# Side-chain swaps in an antibody Fv against an ArsR-type protein

The target is an HTH arsR-type domain-containing protein from Pseudomonadota.

Target sequence: MTFRKTISSDIAQCSTSSHGAATDVLALSQSDVAVLAETFRLLGDQSRLKILLHCMRGSVAVGDIADSLDLSQSLVSHHLRLLRGARLVRGERQSKHIFYGIADQHVSQVLQDMASHISEDRSDD

Starting Fv, numbered sequentially along each chain: VH: QVQLVQSGAEVKKPGSSVKVSCKASGYSFRLSSIHWVRQAPGQGLEWMGIIEILIGAKYYNQRFKGRVTITADESTSTAYMELSSLRSEDTAVYYCAREPILGSYSFYWGQGTLVTVSS VL: DIVMTQTPLSLSVTPGQPASISCRSSQSLVFSYESNYIHWYLQKPGQSPQLLIYKTSNRASGVPDRFSGSGSGTDFTLKISRVEAEDVGVYYCMQGARAPPTFGQGTKLEIK

Folding the sequences together gives this model.
């Protein structure tokens, strides 16, 4: 509960489902844990993580992501497919281009919190 | 407290280049993005480009057609903007701006650097 | 590029009266999960711009609660419930929803 509230402010408001009793945030099923583990594994690739972090600036076209990170468009497209499949980004077609952004505020908050955490690692407690 | 301190005013001739520095303190330089924005006398604000220091990404406003170069030095927590092939229209106050929330484009600004381009 | 159009371009307000500034984008700013990529800045005479409102409706640190922002899609509004003498300057909206970020033309607020 409190761990989830620290990560995302909206989860607490959605945890009281009227249709089920299994809304304890820490009571994940084995399949939920497997999905979560795979989600974090996807974040372990440096290029893919850079693409995801770049998508935090709002809607970004594939070509702009590729240019900004000095990566090929085919590589960026490949990583975006993996990220979209894991619901870490959302794509939207506008004319001839697909624009990508962070899927929701929970993903954004996790990335922000982890980025802040690594900047504080120099201060040993 | 967060501070962005820019280099001093410069007077330049057409055709030359200017490099403006922006020294950051009071926050993790590596986690922030540094934007550059200019304002011609009596005019509005014009976005020039960004460097995302953590991931090494750079993006420039195409209106400057490759005349702008943005760099950063993490060891000194300093960002730089260089504008080449200066024209009189480039006379402006040049601002650096910190993006405190990653990917938000919400800016906290430096004090500005007046660049005057005259023959 | 997304064009941001501010209205009015100039505003003269008696102290204590409300003020309202409109900002309209040339395209919808709704992406992914929320359209919160519009920001408001105040540039007081002789100063750098300073952040007032970020992500449409969030007041920056130290900004009085008489300032509020709202809107979605293409239409956004900055409101000042009671204008004070210190509020003079030029107000800019900015979108960060799609590169390049773009600013409105500015709205000059003066005290009558």
């Amino acid at each position: 509960m409190t761990f989830r509230k620290t990560i995302s402010s909206d989860i607490a408001q959605c945890s009281t489902s009227s249709h089920g009793a299994a809304t304890d945030v820490l009571a994940l099923s084995q399949s939920d844990v497997a999905v979560l583990a795979e989600t974090f594994r996807l974040l372990g690739d440096q290029s893919r993580l850079k693409i995801l972090l770049h998508c935090m600036r709002g809607s970004v076209a594939v070509g702009d992501i590729a240019d900004s990170l000095d990566l090929s468009q085919s590589l960026v497209s490949h990583h975006l497919r993996l990220l979209r499949g894991a619901r870490l980004v959302r794509g939207e077609r506008q004319s001839k281009h697909i624009f990508y952004g962070i899927a929701d505020q929970h993903v954004s908050q996790v990335l922000q919190d982890m980025a802040s955490h690594i900047s504080e690692d120099r201060s040993d407690d | 407290q967060v501070q962005l301190v820019q280099s001093g005013a410069e007077v330049k001739k057409p055709g030359s280049s200017v490099k403006v520095s922006c020294k950051a303190s009071g926050y993790s330089f590596r986690l922030s993005s540094i934007h550059w924005v200019r304002q011609a006398p009596g005019q509005g604000l014009e976005w020039m480009g960004i460097i995302e220091i953590l991931i090494g990404a750079k993006y420039y406003n195409q209106r400057f057609k490759g005349r702008v170069t943005i760099t950063a030095d993490e060891s000194t927590s300093t960002a730089y903007m260089e504008l080449s092939s200066l024209r009189s229209e480039d006379t402006a106050v040049y601002y650096c701006a910190r993006e405190p929330i990653l990917g938000s484009y919400s800016f906290y600004w430096g004090q500005g650097t007046l660049v005057t381009v005259s023959s | 590029d997304i064009v941001m159009t501010q209205t009015p371009l100039s505003l003269s307000v008696t102290p204590g009266q409300p003020a309202s500034i409109s900002c309209r984008s040339s395209q919808s700013l709704v992406f992914s999960y929320e359209s919160n990529y519009i920001h408001w800045y105040l540039q007081k005479p002789g100063q750098s711009p300073q952040l007032l409102i970020y992500k449409t409706s969030n007041r920056a640190s130290g900004v009085p609660d008489r300032f509020s922002g709202s809107g979605s899609g293409t239409d956004f509004t900055l409101k000042i419930s009671r204008v004070e003498a210190e509020d003079v300057g030029v107000y800019y909206c900015m979108q960060g929803a799609r590169a390049p970020p773009t600013f409105g033309q500015g709205t000059k607020l003066e005290i009558k």

All structures and binding outcomes here are computed predictions, with no measurements behind them.

## Trial 1

VH S33N, VH L54H and VL S32R leave predicted binding level with the template, the best design so far and initially the starting Fv. VL R32 trades a hydrogen bond to the backbone of target I102 for bonds to target C55, M56 and E92. VH H54 packs against target L53, while VH N33 stays marginal. The pose shifts and VL A97 loses its backbone bond to target S59, so gains and losses may cancel. The template stays.

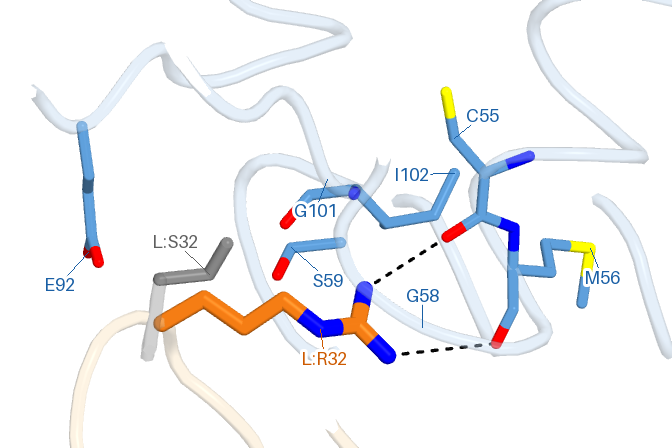
VL S32R near target C55, M56, E92 and I102, with the old side chain gray, the new one orange and target residues blue. Throughout, dashed lines are the polar contacts of just the one model drawn; the discussion ignores those that don't recur across predictions.

## Trial 2

The predicted effect of VL R98E is unfavorable for binding. The arginine hydrogen-bonds to target Q94 and lies against target F99. The variant has no reliable pose, but a shorter, oppositely charged side chain plausibly cannot keep these contacts.

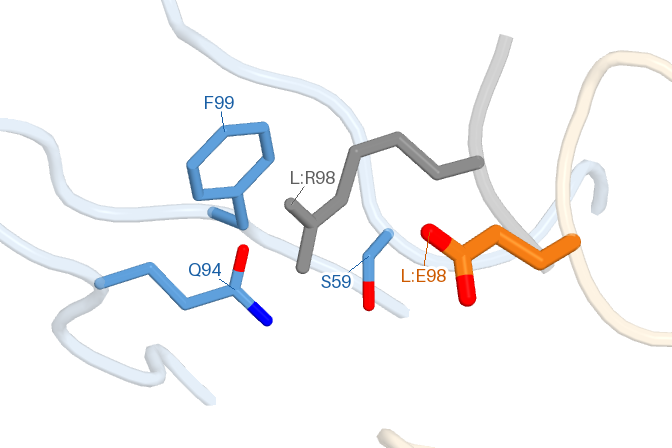
VL R98E with target S59, Q94 and F99.

## Trial 3

Relative to the template, VH I55Q with VL G96D and VL R98L is expected to bind far worse. VH I55 normally nestles among target K50, L53, H54 and L69, a largely nonpolar setting ill suited to an amide. VL L98 gives up arginine's hydrogen-bonding groups, and VL D96 adds charge where glycine grazes target R57. With three swaps and no dependable pose, blame cannot be assigned.

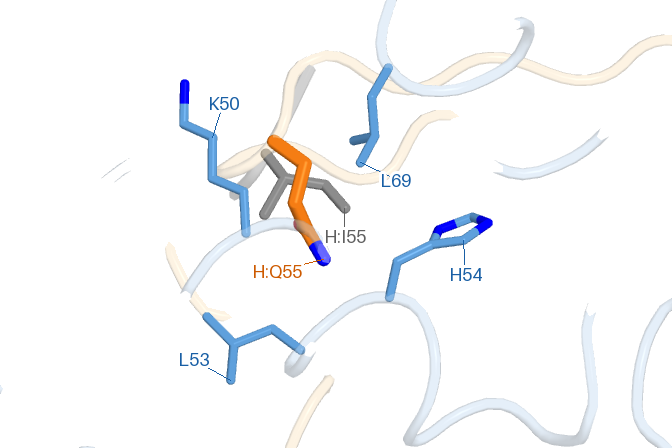
VH I55Q with target K50, L53, H54 and L69.

## Trial 4

When it comes to VH S28V, VH I55V and VL G96A, predicted binding gets worse. VH S28 and VL G96 only brush the target, so suspicion falls on the smaller valine underfilling the site of VH I55. No trustworthy pose is available to check this.

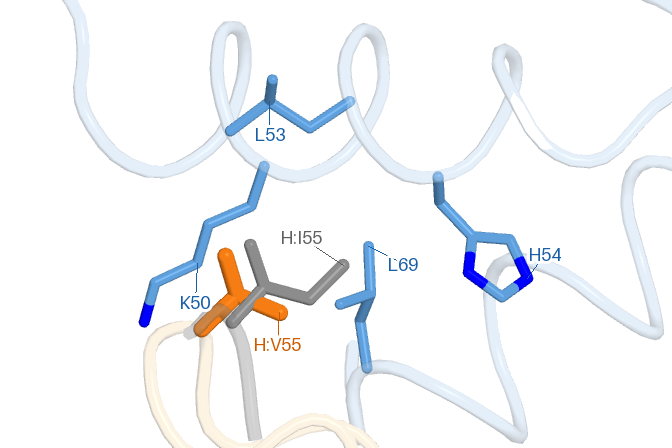
VH I55V with target K50, L53, H54 and L69.

## Trial 5

VH S28Q leaves predicted binding flat against the template. Serine scarcely reaches target S119, whereas glutamine hydrogen-bonds to its backbone and also rests against target R122. The costs of ordering and desolvating a flexible side chain may offset these contacts, and the swap is not kept.

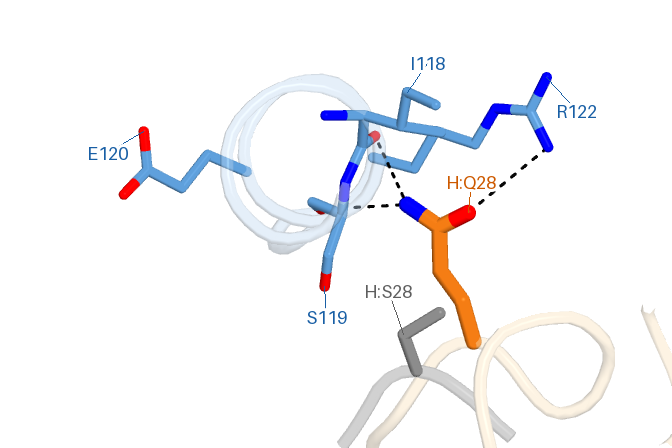
VH S28Q with target S119 and R122.

## Trial 6

The computed effect of VH I55L, VH Y105Q and VL S32Q is strongly unfavorable. In the template, VH Y105 packs against target R57 and hydrogen-bonds to it, while VL S32 bonds to the backbone of target I102. Losing the aromatic ring or changing the branching at VH 55 could each matter, but the variant's pose is too uncertain to tell.

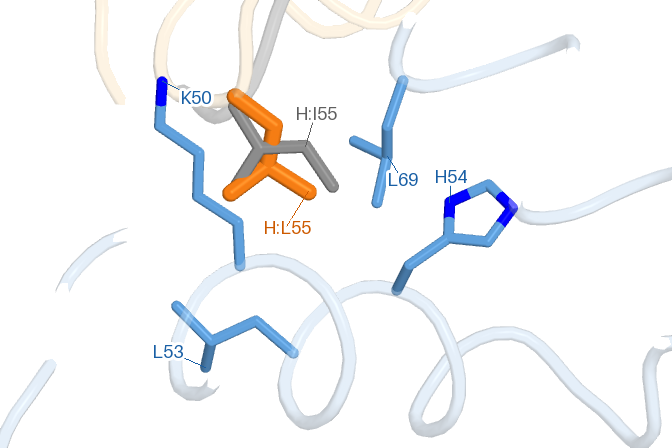
VH I55L with target K50, L53, H54 and L69.

## Trial 7

Compared with the template, VL V30K is predicted to bind about the same. Valine just grazes target E92, and lysine, despite its complementary charge, finds no lasting contact. The template is unchanged.

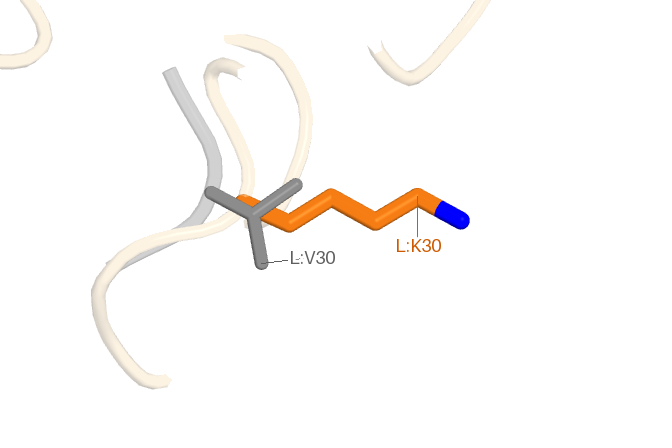
VL V30K, with no target residue close enough to draw.

## Trial 8

With VL A97L, modelled binding gets far better. Leucine keeps the backbone-to-backbone hydrogen bond with target S59 and adds packing against that residue. Elsewhere, VH Y59 gains a hydrogen bond to target D64, VL S32 gains one to target E92, and VL F31 meets target Y100. The larger side chain may seat the surrounding loops more firmly. This variant becomes the template.

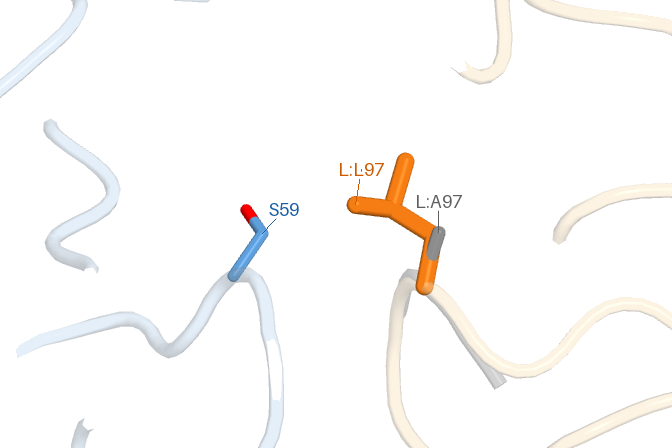
VL A97L with target S59.

## Trial 9

VH S33D brings predicted binding down against the template. Aspartate forms a salt bridge with target R57, which serine hardly touches. However, the pose shifts, VH I50 leaves target R57, and VH L102 leaves target M56. Since VH E52 and VH E99 already pair with that arginine, another acid may add too little to repay the lost packing.

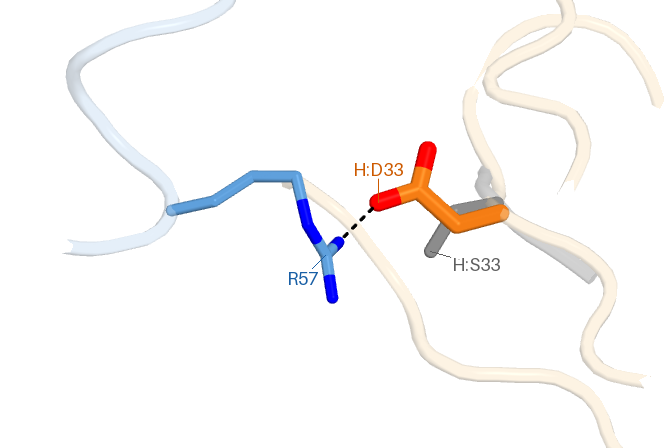
VH S33D with target R57.

## Trial 10

The predicted effect of VL S32F is neutral. Serine's hydrogen bonds to target E92, I102 and A103 give way to ring packing along target R90, G91 and E92. Packing apparently compensates for the polar contacts without surpassing them, so serine stays.

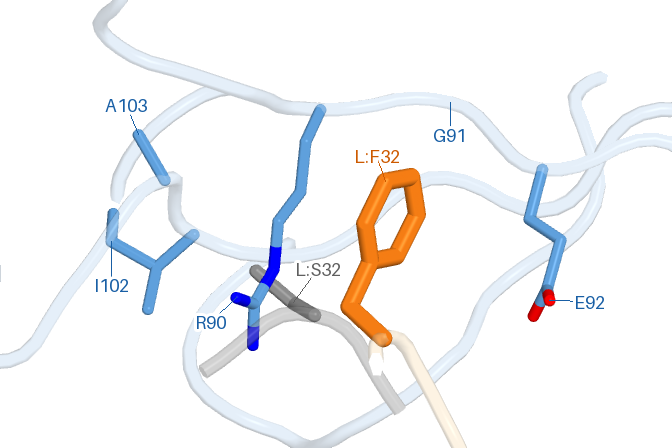
VL S32F with target R90, G91, E92, I102 and A103.

## Trial 11

Relative to the template, VH S28Y with VL Y33P and VL R98L is predicted to bind far worse. Proline gives up the tyrosine's broad contact with target I102 through Q105. VL L98 still lies against target F99 but loses the hydrogen bonds to target S59 and Q94, and VH Y59 parts from target D64. VH Y28 gains packing against target S119. Either VL swap could explain the decline, but neither is isolated.

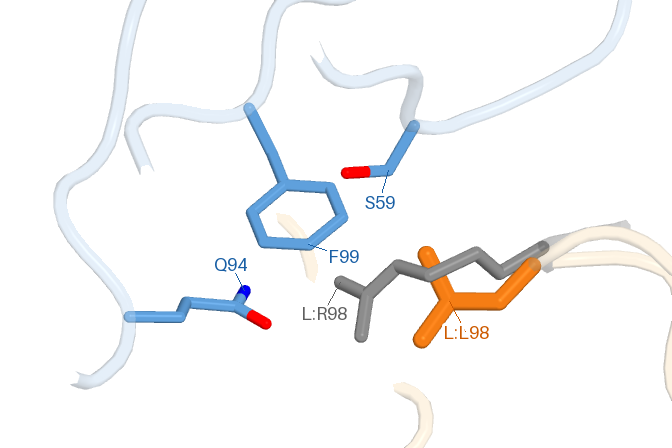
VL R98L with target S59, Q94 and F99.

## Trial 12

As for VH G103E, computed binding gets worse. Glycine sits lightly against target M56 and R57. Glutamate finds no stable partner, and neighboring VH L102 moves off target M56 and onto target Q112. This CDR-H3 position may need glycine's small size or flexibility.

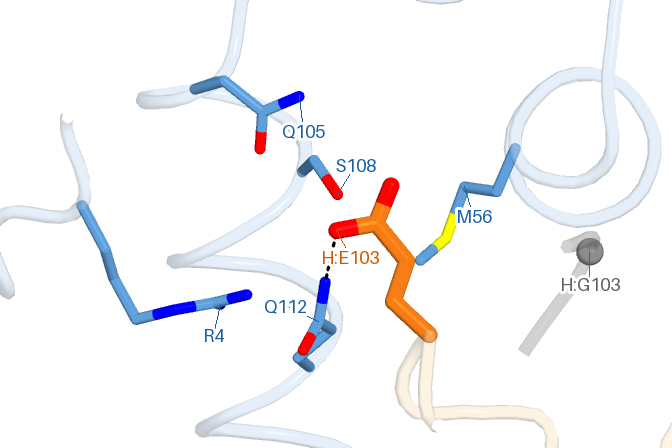
VH G103E, with the old binder laid onto the new pose, near target M56, Q105, S108 and Q112.

## Trial 13

VH G26E brings predicted binding up against the template. Neither residue makes a persistent contact with the target, so the contacts do not explain the gain. The swap joins VL A97L in the template.

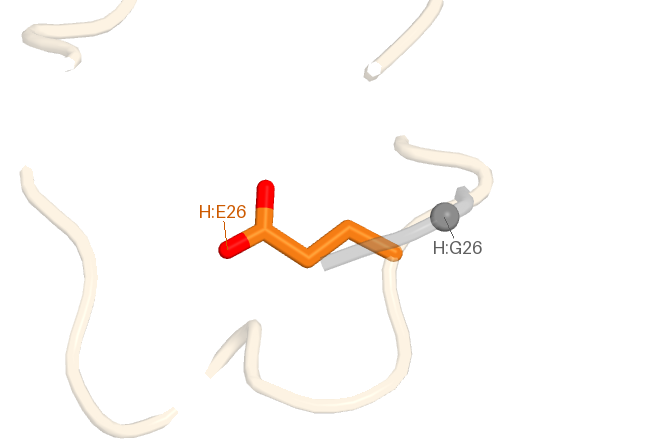
VH G26E, with the old binder laid onto the new pose and no target residue close enough to draw.

## Trial 14

The predicted effect of VH S33D, VH K58R and VL P100Q together is favorable. VH D33 again bridges to target R57, while VH E52 loses its own bridge. VH R58 keeps the backbone bond to target S68, and VL 100 has no steady contact before or after. VH L102 exchanges target M56 for A115 and S116, and VL F31 gains target R90.

Because VH S33D alone is unfavorable in trial 9, the gain presumably depends on its companions or on the newer template. All three swaps are carried forward.

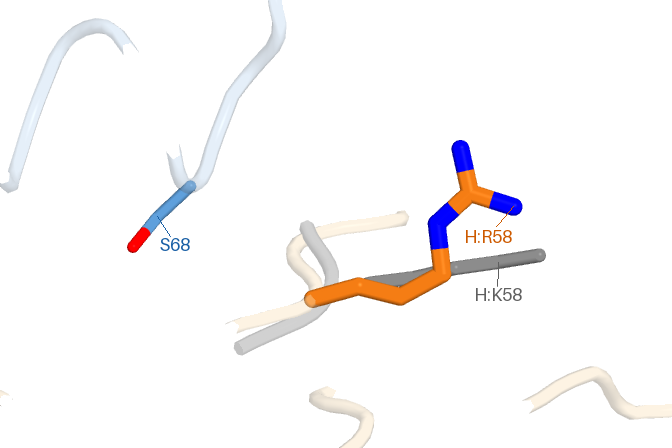
VH K58R with target S68.

## Trial 15

Relative to the template, VH I55Q is expected to bind far worse. Glutamine still reaches target K50 and L69 but loses target L53 and H54. The salt bridge from VH E99 to target R57 also breaks, although that from VH E52 returns. Here the swap stands alone, and it suggests that a polar amide cannot replace isoleucine's nonpolar fit.

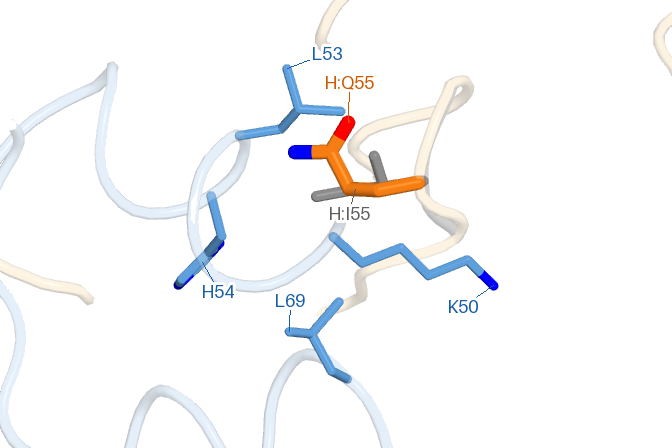
VH I55Q with target K50, L53, H54 and L69.

## What the target wants

The best design comes from trial 14 and is predicted to bind far better than the start. It carries VH G26E, S33D and K58R with VL A97L and P100Q.

Final sequence: VH: QVQLVQSGAEVKKPGSSVKVSCKASEYSFRLSDIHWVRQAPGQGLEWMGIIEILIGARYYNQRFKGRVTITADESTSTAYMELSSLRSEDTAVYYCAREPILGSYSFYWGQGTLVTVSS VL: DIVMTQTPLSLSVTPGQPASISCRSSQSLVFSYESNYIHWYLQKPGQSPQLLIYKTSNRASGVPDRFSGSGSGTDFTLKISRVEAEDVGVYYCMQGLRAQPTFGQGTKLEIK

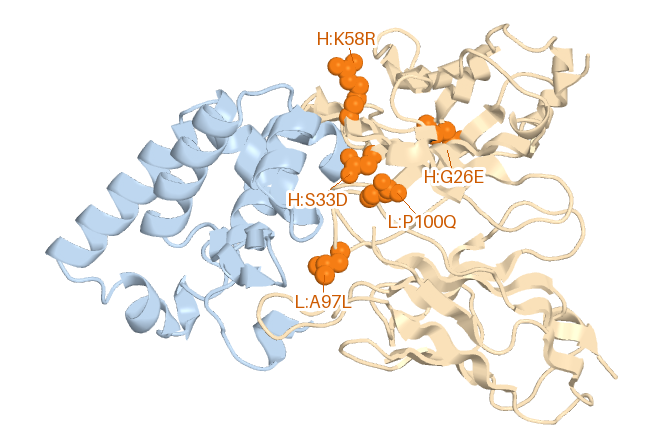
The final complex, with the target pale blue, the binder pale orange and side chains that differ from the start as orange spheres.

The predictions favor isoleucine at VH 55 against target K50, L53, H54 and L69, leucine at VL 97 beside target G58 and S59, and arginine at VL 98 to reach target S59, Q94 and F99. They also favor glycine at VH 103 and, for unclear reasons, glutamate at VH 26. Acidic VH residues surround target R57, although aspartate at VH 33 fares well only in combination. Tyrosines at VH 105 and VL 33 look worth keeping, on the weaker evidence of combined swaps.

The predictions disfavor glutamine at VH 55 and acids at VL 98 or VH 103, and no variant with valine or leucine at VH 55 matches its template. VH 28, VL 30 and VL 32 tolerate some change, but extra contacts at VH 28 or VL 32 bring no predicted gain.